# Fitting a minibinder to dihydroneopterin aldolase

This site on 7,8-dihydroneopterin aldolase, from an Actinomycetes bacterium, poses a problem of mixed chemistry. Acidic and basic side chains lie close together along a helix and the adjoining loop, with only small nonpolar patches between them. A binder reaching for one charge can easily meet its opposite.

Target sequence: MDRITIRGLVARTSVGVSTEERARPQTVVIDIVIEADLAPAGRSDDLADTISYSEVTAEVAGLVASSSASLLEHLAERIATELLARHDARNVVVEIGKEPPPVPQDVAGISVRIERPGAPEV

Starting binder, 76 residues: DENYLSLEEVKKQFRKYSRIAHKLIKKSIKKENRYELKAILIAVANALFESKEKAEKLLNELKKLVEKVEKDVENQ

Co-folded model of the target and the binder:
């Protein structure tokens, strides 16, 4: 399956349960995979035939900046739903994690990864 | 009389109709049809995180608009 991949999108958000947590901006790192047929754009060299990664990046950054979700799972779900609403994607994968990892243990990272399929081709 | 869908089923049908709607947006000559399809898709997406009842109502509106636009595309 052809894919557009956006890796390591850094955004700041007011994610957290308490008012104080939300008042202190938190850094999230987001990976996005959009599965779609890229052959038409490869043949035509026309932006109308692809999903614009510039648009996707801006849409995700804007959604994250305006969100006040308690959970990364919720934010990931909103991102996936928004991308499926705006683009003709066959499948969307979203991974999002807080930086630094929000646990006392020494871990390299913690993230949530979800996958949301569109409908199959007719 | 109540066709009650779970939130999971509303989401699944939204993803299905989103694909259909985007294909129609590419085919439709009428700017109003393209605008209306784009607007209702965003409205359903937002409603999924507000109220299942609102999302289901808007999903039904999306389905009706898809049917209307399909007929318009057939006649263009």
């Amino acid at each position: 399956m052809d894919r557009i991949t956006i890796r390591g999108l850094v955004a700041r958000t007011s994610v957290g349960v308490s008012t104080e947590e939300r008042a202190r901006p938190q850094t999230v790192v987001i990976d996005i995979v959009i599965e779609a047929d890229l052959a038409p754009a490869g043949r035509s060299d026309d932006l109308a035939d692809t999903i614009s990664y510039s648009e996707v990046t801006a849409e995700v950054a804007g959604l994250v900046a305006s969100s006040s979700a308690s959970l990364l799972e919720h934010l990931a779900e909103r991102i996936a739903t928004e991308l499926l609403a705006r683009h003709d994607a066959r499948n969307v994968v979203v991974e999002i994690g807080k930086e630094p990892p929000p646990v006392p243990q020494d871990v390299a990272g913690i993230s949530v990864r979800i996958e949301r399929p569109g409908a199959p081709e007719v | 009389d109540e066709n009650y869908l779970s939130l999971e089923e509303v989401k699944k049908q939204f993803r299905k109709y989103s694909r259909i709607a985007h294909k129609l947006i590419k085919k439709s000559i009428k700017k109003e049809n393209r605008y209306e399809l784009k607007a209702i898709l965003i409205a359903v997406a937002n409603a999924l995180f507000e109220s299942k009842e609102k999302a289901e109502k808007l999903l039904n509106e999306l389905k009706k608009l898809v049917e209307k636009v399909e007929k318009d595309v057939e006649n263009q």

The binder meets the target through its helices 1 and 2. Each candidate applies one or more swaps to the running best. All structures and outcomes are computed, and none is confirmed by experiment.

## Along the target's helix

What binding outcome is expected for p.Lys11Arg, relative to the starting design?

Result: Likely impaired. Lys11, on binder helix 1, forms a salt bridge with target Glu77, while the arginine candidate cannot be placed reliably. Since the charge is unchanged, the bulkier, flat tip may be the difficulty.

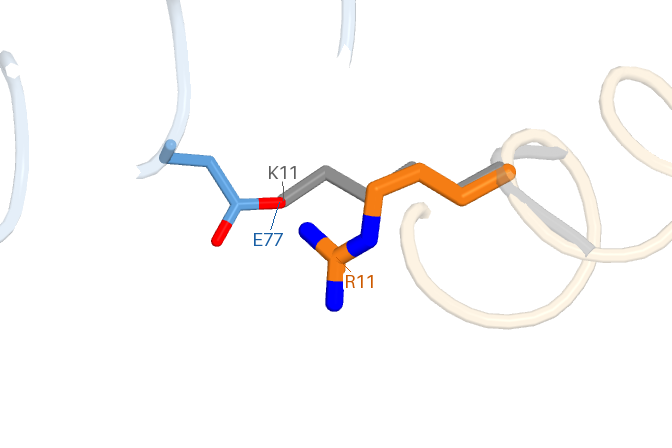
The p.Lys11Arg swap near target Glu77, laid onto the earlier pose, with the old side chain gray, the new one orange and target residues blue. Throughout, dashed lines are the polar contacts of just the one model drawn; some don't hold up in repeat predictions, and the text doesn't count them.

Is p.Phe49Gln + p.Ser51Asn positive, negative or null for predicted affinity?

Result: Negative, most likely. Phe49, on binder helix 2, lies across target His74, Glu77, Arg78 and Thr81, while Ser51 sits in a loop without a lasting contact. The candidate's binding position is uncertain. Losing the ring is a plausible cause, though the swaps are not separated.

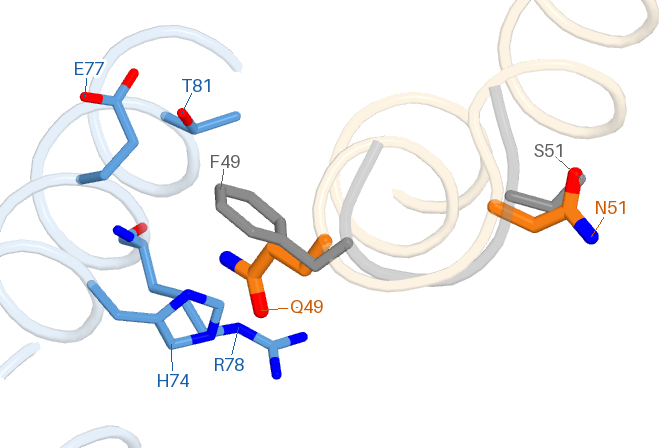
The p.Phe49Gln + p.Ser51Asn swaps, laid onto the earlier pose, with target His74, Glu77, Arg78 and Thr81.

After p.Asn46Asp, how well is the binder expected to bind?

Result: Probably better than before. Asn46, on binder helix 2, only grazes target Arg78 and Glu82. Aspartate forms a salt bridge with Arg78, which seems to outweigh the like charge of Glu82 nearby. This candidate becomes the running best.

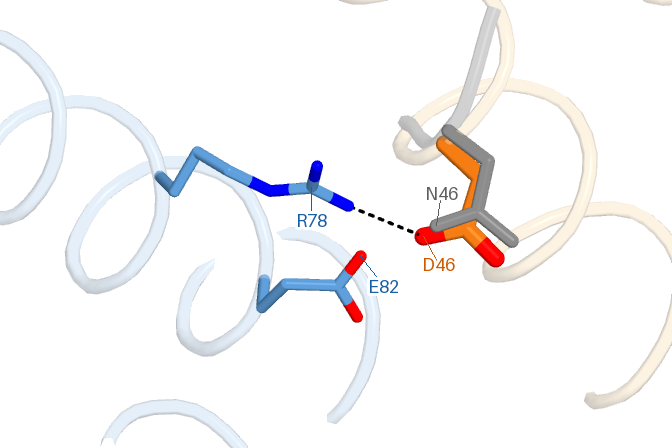
The p.Asn46Asp swap with target Arg78 and Glu82.

Where does prediction place p.Leu41Met: stronger binder, weaker binder or no change?

Result: Weaker binder, as modelled. Leu41, on binder helix 2, rests against target Ala85, and methionine leaves no dependable arrangement of the complex. Its longer chain may fit poorly beside that residue.

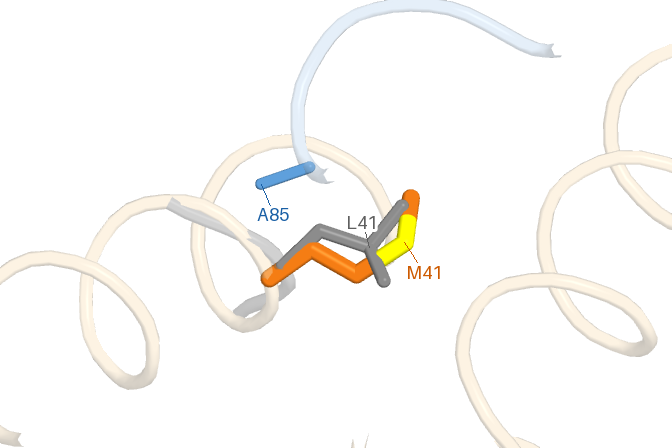
The p.Leu41Met swap with target Ala85.

## Helix 1 and its neighbours

Is p.Lys16Trp classed as affinity-enhancing, affinity-reducing or neutral?

Result: Predicted to be affinity-reducing. Lys16, on binder helix 1, brushes target Ala119. Tryptophan reaches target Pro120, but binder Lys23 loses its salt bridge with target Glu121. The added ring apparently does not repay the disturbance.

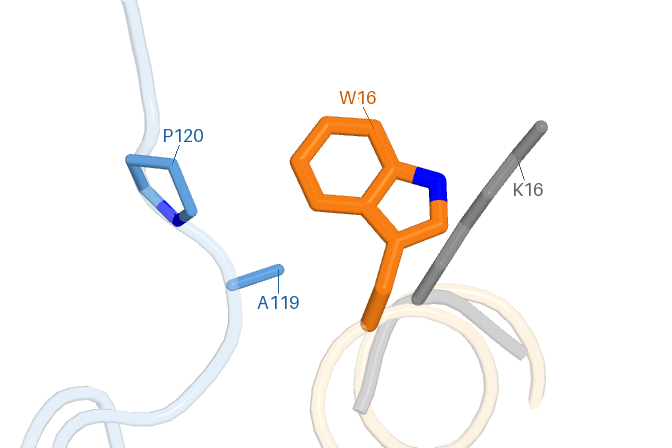
The p.Lys16Trp swap with target Ala119 and Pro120.

Is p.Leu41Tyr + p.Phe49Leu expected to enhance or reduce affinity?

Result: Expected to reduce it sharply. The swaps enlarge the side chain facing target Ala85 and remove the ring spanning target His74 to Thr81. No trustworthy complex emerges, and either swap could be responsible.

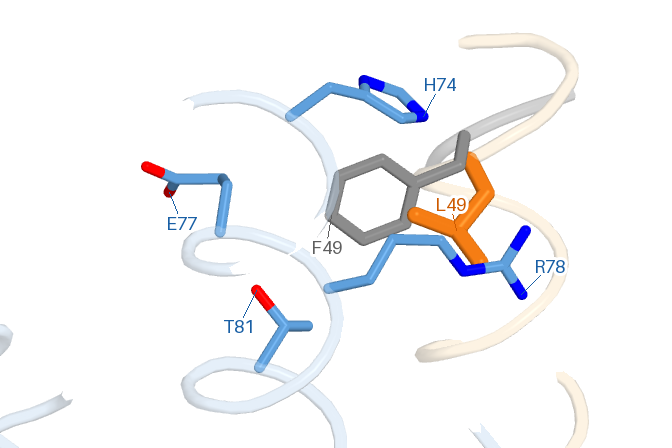
The p.Phe49Leu swap, laid onto the earlier pose, with target His74, Glu77, Arg78 and Thr81.

How is p.Ser18Ala + p.Lys23Arg expected to bind relative to the running best?

Result: Likely much improved. Both swaps lie on binder helix 1. Ala18 skims target Leu84 much as serine does, while Arg23 gives up the salt bridge to target Glu121, as does binder Arg19. Meanwhile binder Phe14 gains contact with target Thr81, and binder Arg15 with target Arg116 and Pro117.

Alanine favors helices and the helix may settle more closely, but neither swap can take the credit alone. Both pass into the new running best.

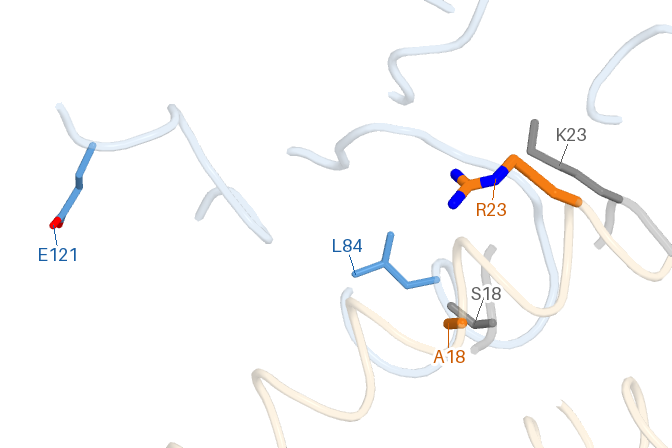
The p.Ser18Ala + p.Lys23Arg swaps with target Leu84 and Glu121.

How does p.Phe14Tyr rate for predicted affinity: positive, negative or null?

Result: Strongly negative, most likely. Phe14, on binder helix 1, covers target Thr81 and Ala85, whereas the tyrosine candidate has no reliable placement. The added hydroxyl may lack room or a hydrogen-bonding partner.

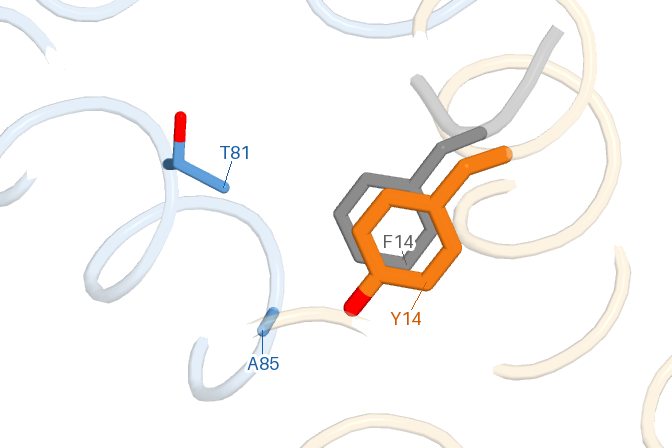
The p.Phe14Tyr swap with target Thr81 and Ala85.

With p.Arg15Tyr in place, how well is the binder predicted to bind?

Result: Probably better than before. Arg15, on binder helix 1, lies against target Leu84, Arg116 and Pro117, bringing positive charge close to Arg116. Tyrosine keeps these partners with a broad, uncharged ring, which plausibly explains the gain. Binder Phe14 lets go of target Thr81, and binder Lys26 loses packing against target Asp88. Tyr15 joins the running best.

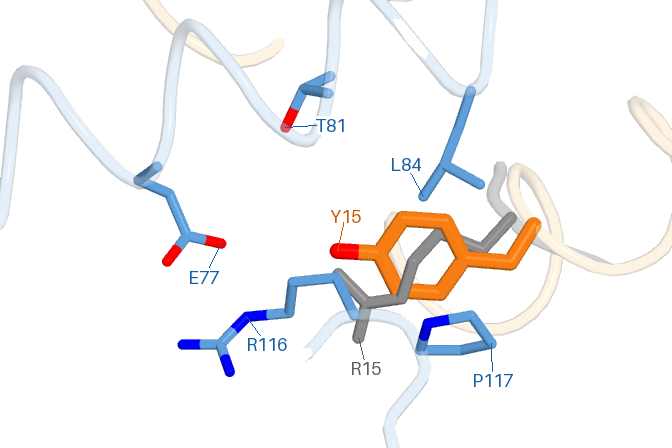
The p.Arg15Tyr swap with target Leu84, Arg116 and Pro117 among the residues drawn.

## The target helix's end and the binder's outer surface

Does p.Ile42Ala sort as a stronger binder, a weaker binder or no change?

Result: A weaker binder, by prediction. Ile42, on binder helix 2, leans on target Arg86, which alanine does not reach. Other contacts go too: binder Tyr15 with target Arg116, binder Leu41 with target Ala85, and a hydrogen bond from binder His22 to the target's Leu84 backbone. Isoleucine may therefore brace the wider interface.

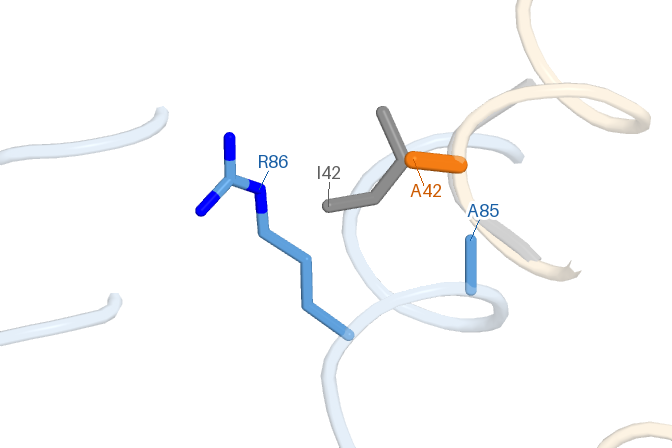
The p.Ile42Ala swap with target Ala85 and Arg86.

Which class fits p.Leu41Glu: affinity-enhancing, affinity-reducing or neutral?

Result: Strongly affinity-reducing, as computed. Leucine offers target Ala85 a nonpolar surface, and with glutamate the binder's position becomes doubtful. A longer, charged side chain probably suits this spot poorly, since alanine's methyl group cannot offset the charge.

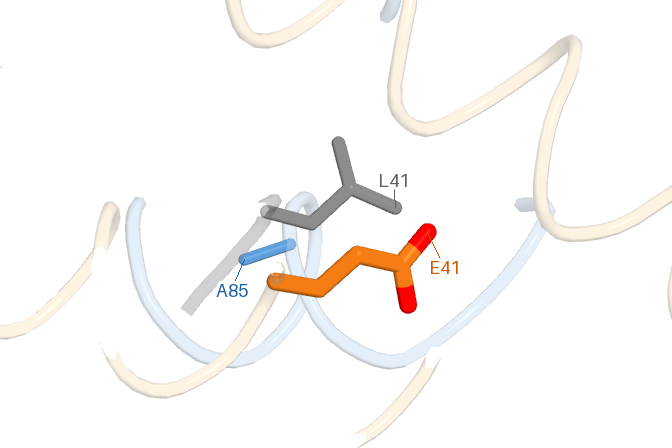
The p.Leu41Glu swap with target Ala85.

Should p.Asn3Gly + p.Glu67Lys be expected to enhance or reduce affinity?

Result: Expected to do neither. Binder positions 3, in a loop, and 67, on helix 3, have no persistent target contact before or after. The running best stays as it is.

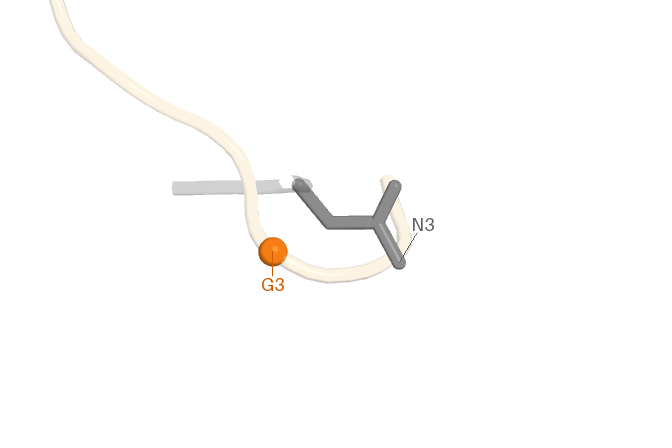
The p.Asn3Gly swap, with no target residue near enough to draw.

What is the expected binding outcome of p.Phe14Val + p.His22Phe against the running best?

Result: Likely severely impaired. Val14 loses the contact that Phe14 makes with target Ala85. His22, on binder helix 1, hydrogen-bonds to the backbone of target Leu84, Ala85 and His87. Phenylalanine fills that region but has no polar ring atoms to keep the bonds.

Binder Tyr15 also leaves target Arg116 and Pro117, and binder Arg19 shifts from target Ala89 to Ala119. Both swaps look costly, but their shares are unknown.

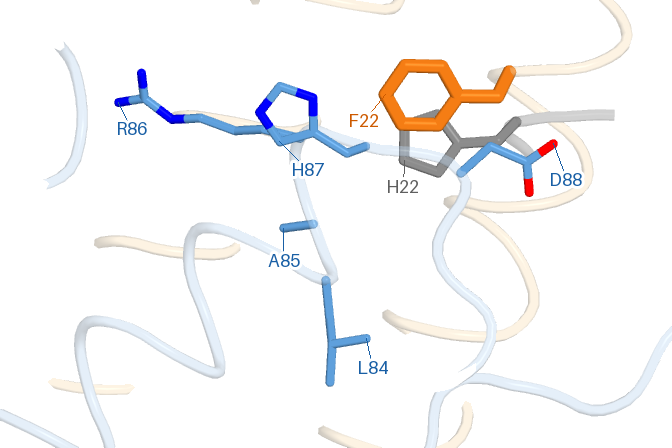
The p.His22Phe swap with target Leu84, Ala85, Arg86, His87 and Asp88.

For predicted affinity, is p.Glu61Lys + p.Glu70Lys positive, negative or null?

Result: Null, most likely. Both charge reversals lie on binder helix 3 and engage nothing on the target. Binder His22 loses its bond to the target's Leu84 backbone without evident cost. Neither swap is kept.

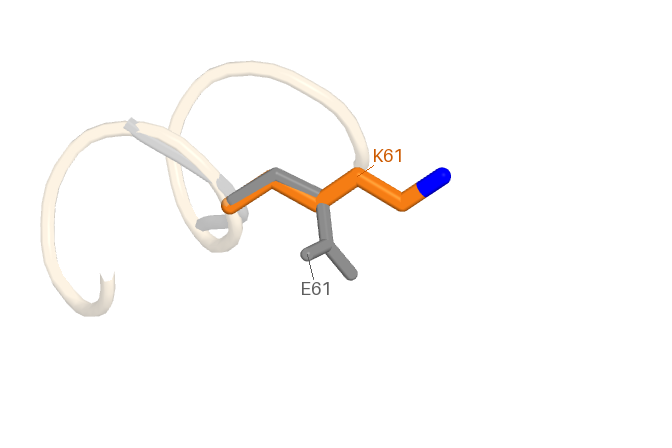
The p.Glu61Lys swap, with no target residue near enough to draw.

## Around target Leu84 and the binder's periphery

After p.Tyr15Ile + p.Ile42Tyr, how well should the binder bind?

Result: Probably far less well than before. Ile15 keeps target Leu84 but trades Arg116 and Pro117 for Gly118 and Ala119, while Tyr42 still meets target Arg86. Binder His22 loses its bonds to the backbone of target Leu84 and His87. Either swap might push helix 1 out of position.

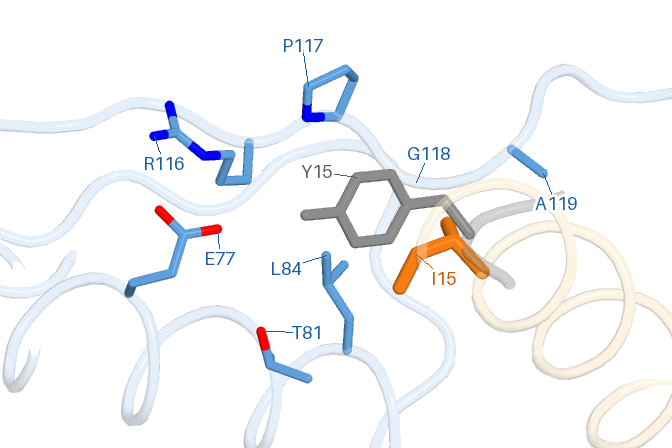
The p.Tyr15Ile swap with target Leu84, Arg116, Pro117, Gly118 and Ala119 among the residues drawn.

Which bin suits p.Ala18Ile: stronger binder, weaker binder or no change?

Result: No change is predicted. Isoleucine makes fuller contact with target Leu84, and binder Phe14 and Tyr15 both reach target Thr81, the latter with a hydrogen bond. In exchange, binder Phe14, Arg19 and His22 lose packing against target Ala85, Ala89 and Arg86, respectively. Gains and losses seem to cancel, and Ala18 stays.

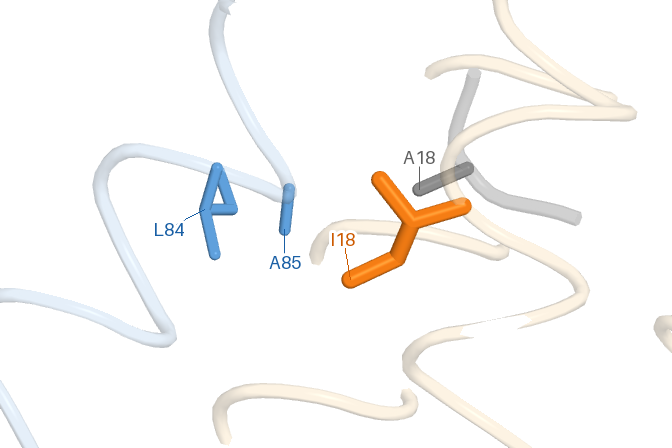
The p.Ala18Ile swap with target Leu84 and Ala85.

Does p.Ser6Thr count as affinity-enhancing, affinity-reducing or neutral?

Result: Predicted to be neutral. Neither side chain at this binder loop position holds on to the target, and the swap is not kept.

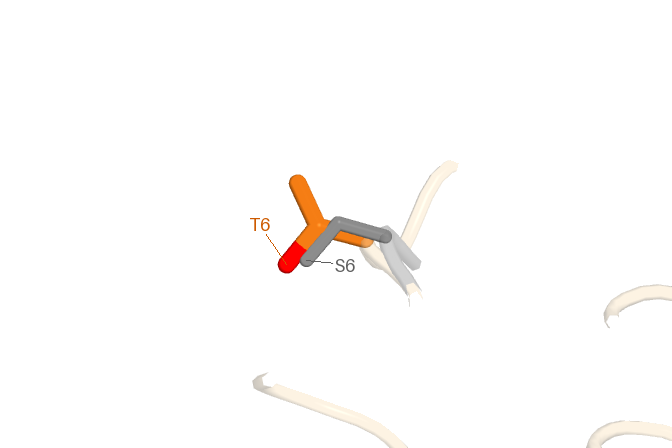
The p.Ser6Thr swap, with no target residue near enough to draw.

Is p.Tyr15Leu expected to raise or lower affinity?

Result: Expected to lower it. Leucine keeps target Leu84 but misses Arg116 and Pro117. Binder Arg19 gains a hydrogen bond to the target's Ala119 backbone, and binder Arg23 a salt bridge with target Glu121, yet these do not compensate. The ring's reach seems to matter more than nonpolar character alone.

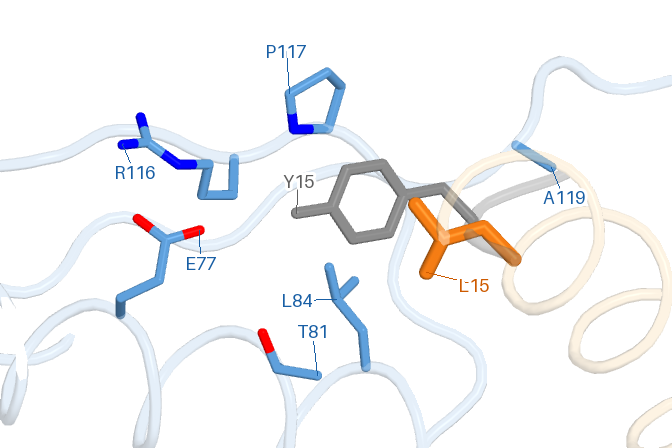
The p.Tyr15Leu swap with target Leu84, Arg116, Pro117 and Ala119 among the residues drawn.

Relative to the running best, what binding is expected of p.Lys12Glu + p.Leu41Ser?

Result: Likely comparable. Binder position 12, on helix 1, stays clear of the target, and Ser41 retains only a faint contact with target Ala85. Binder Lys38 gains a hydrogen bond to the target's Arg86 backbone, while binder Phe14 and Lys26 settle against target Thr81 and Asp88. These may offset the lost packing, suggesting that position 41 accepts a small side chain more readily than a long one. The running best is unchanged.

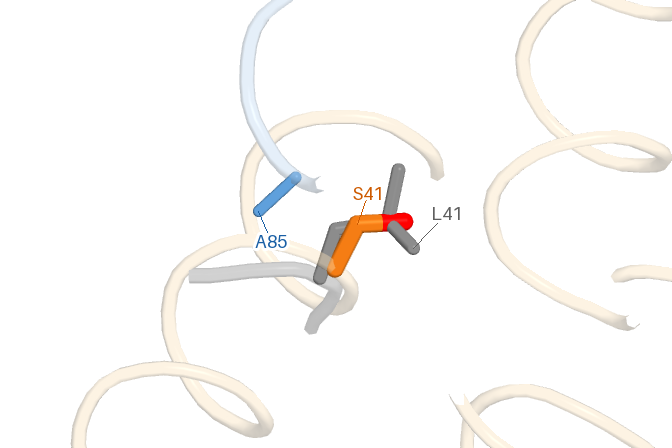
The p.Leu41Ser swap with target Ala85.

## The assembled interface

The overall best carries p.Arg15Tyr + p.Ser18Ala + p.Lys23Arg + p.Asn46Asp. It is predicted to bind far better than the starting design, with a confidently modelled interface.

Final sequence: DENYLSLEEVKKQFYKYARIAHRLIKKSIKKENRYELKAILIAVADALFESKEKAEKLLNELKKLVEKVEKDVENQ

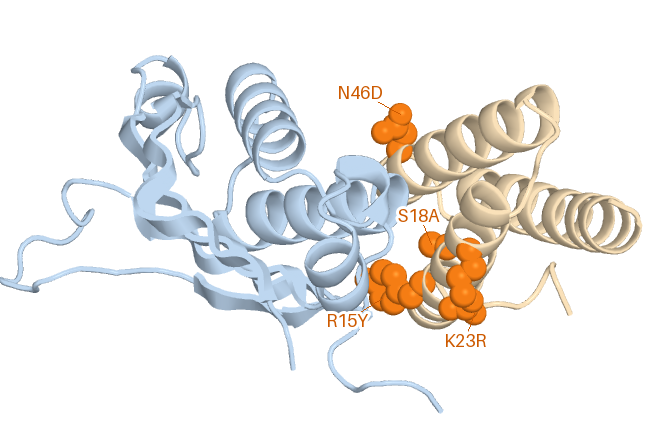
The whole final complex, with the target pale blue, the binder pale orange and side chains that differ from the start as orange spheres.

## What this target wants

The predictions favor aromatic side chains at three binder positions: Phe14 against target Ala85, Tyr15 across target Leu84, Arg116 and Pro117, and Phe49 along the target's helix. Binder Ile42 supplies bulk against target Arg86, and Leu41 meets target Ala85. Binder His22 offers hydrogen bonds to the backbone where the target's helix ends. The evidence for Phe49 and His22 comes only from paired swaps.

Among charges, the predictions favor binder Lys11 opposite target Glu77. Binder Arg19 and Lys26 pair with target Asp88, though neither is varied. Aspartate is preferred to asparagine at binder position 46, although its salt bridge to target Arg78 is absent from the final model. Binder Ala18 and Arg23 are favored as a pair, and a bridge to target Glu121 appears dispensable.

On the binder, the predictions argue against arginine at 11, tyrosine at 14, leucine or arginine in place of Tyr15, tryptophan at 16, methionine or glutamate at 41, and alanine at 42. The swaps tried on helix 3 and near the binder's N-terminus make little predicted difference.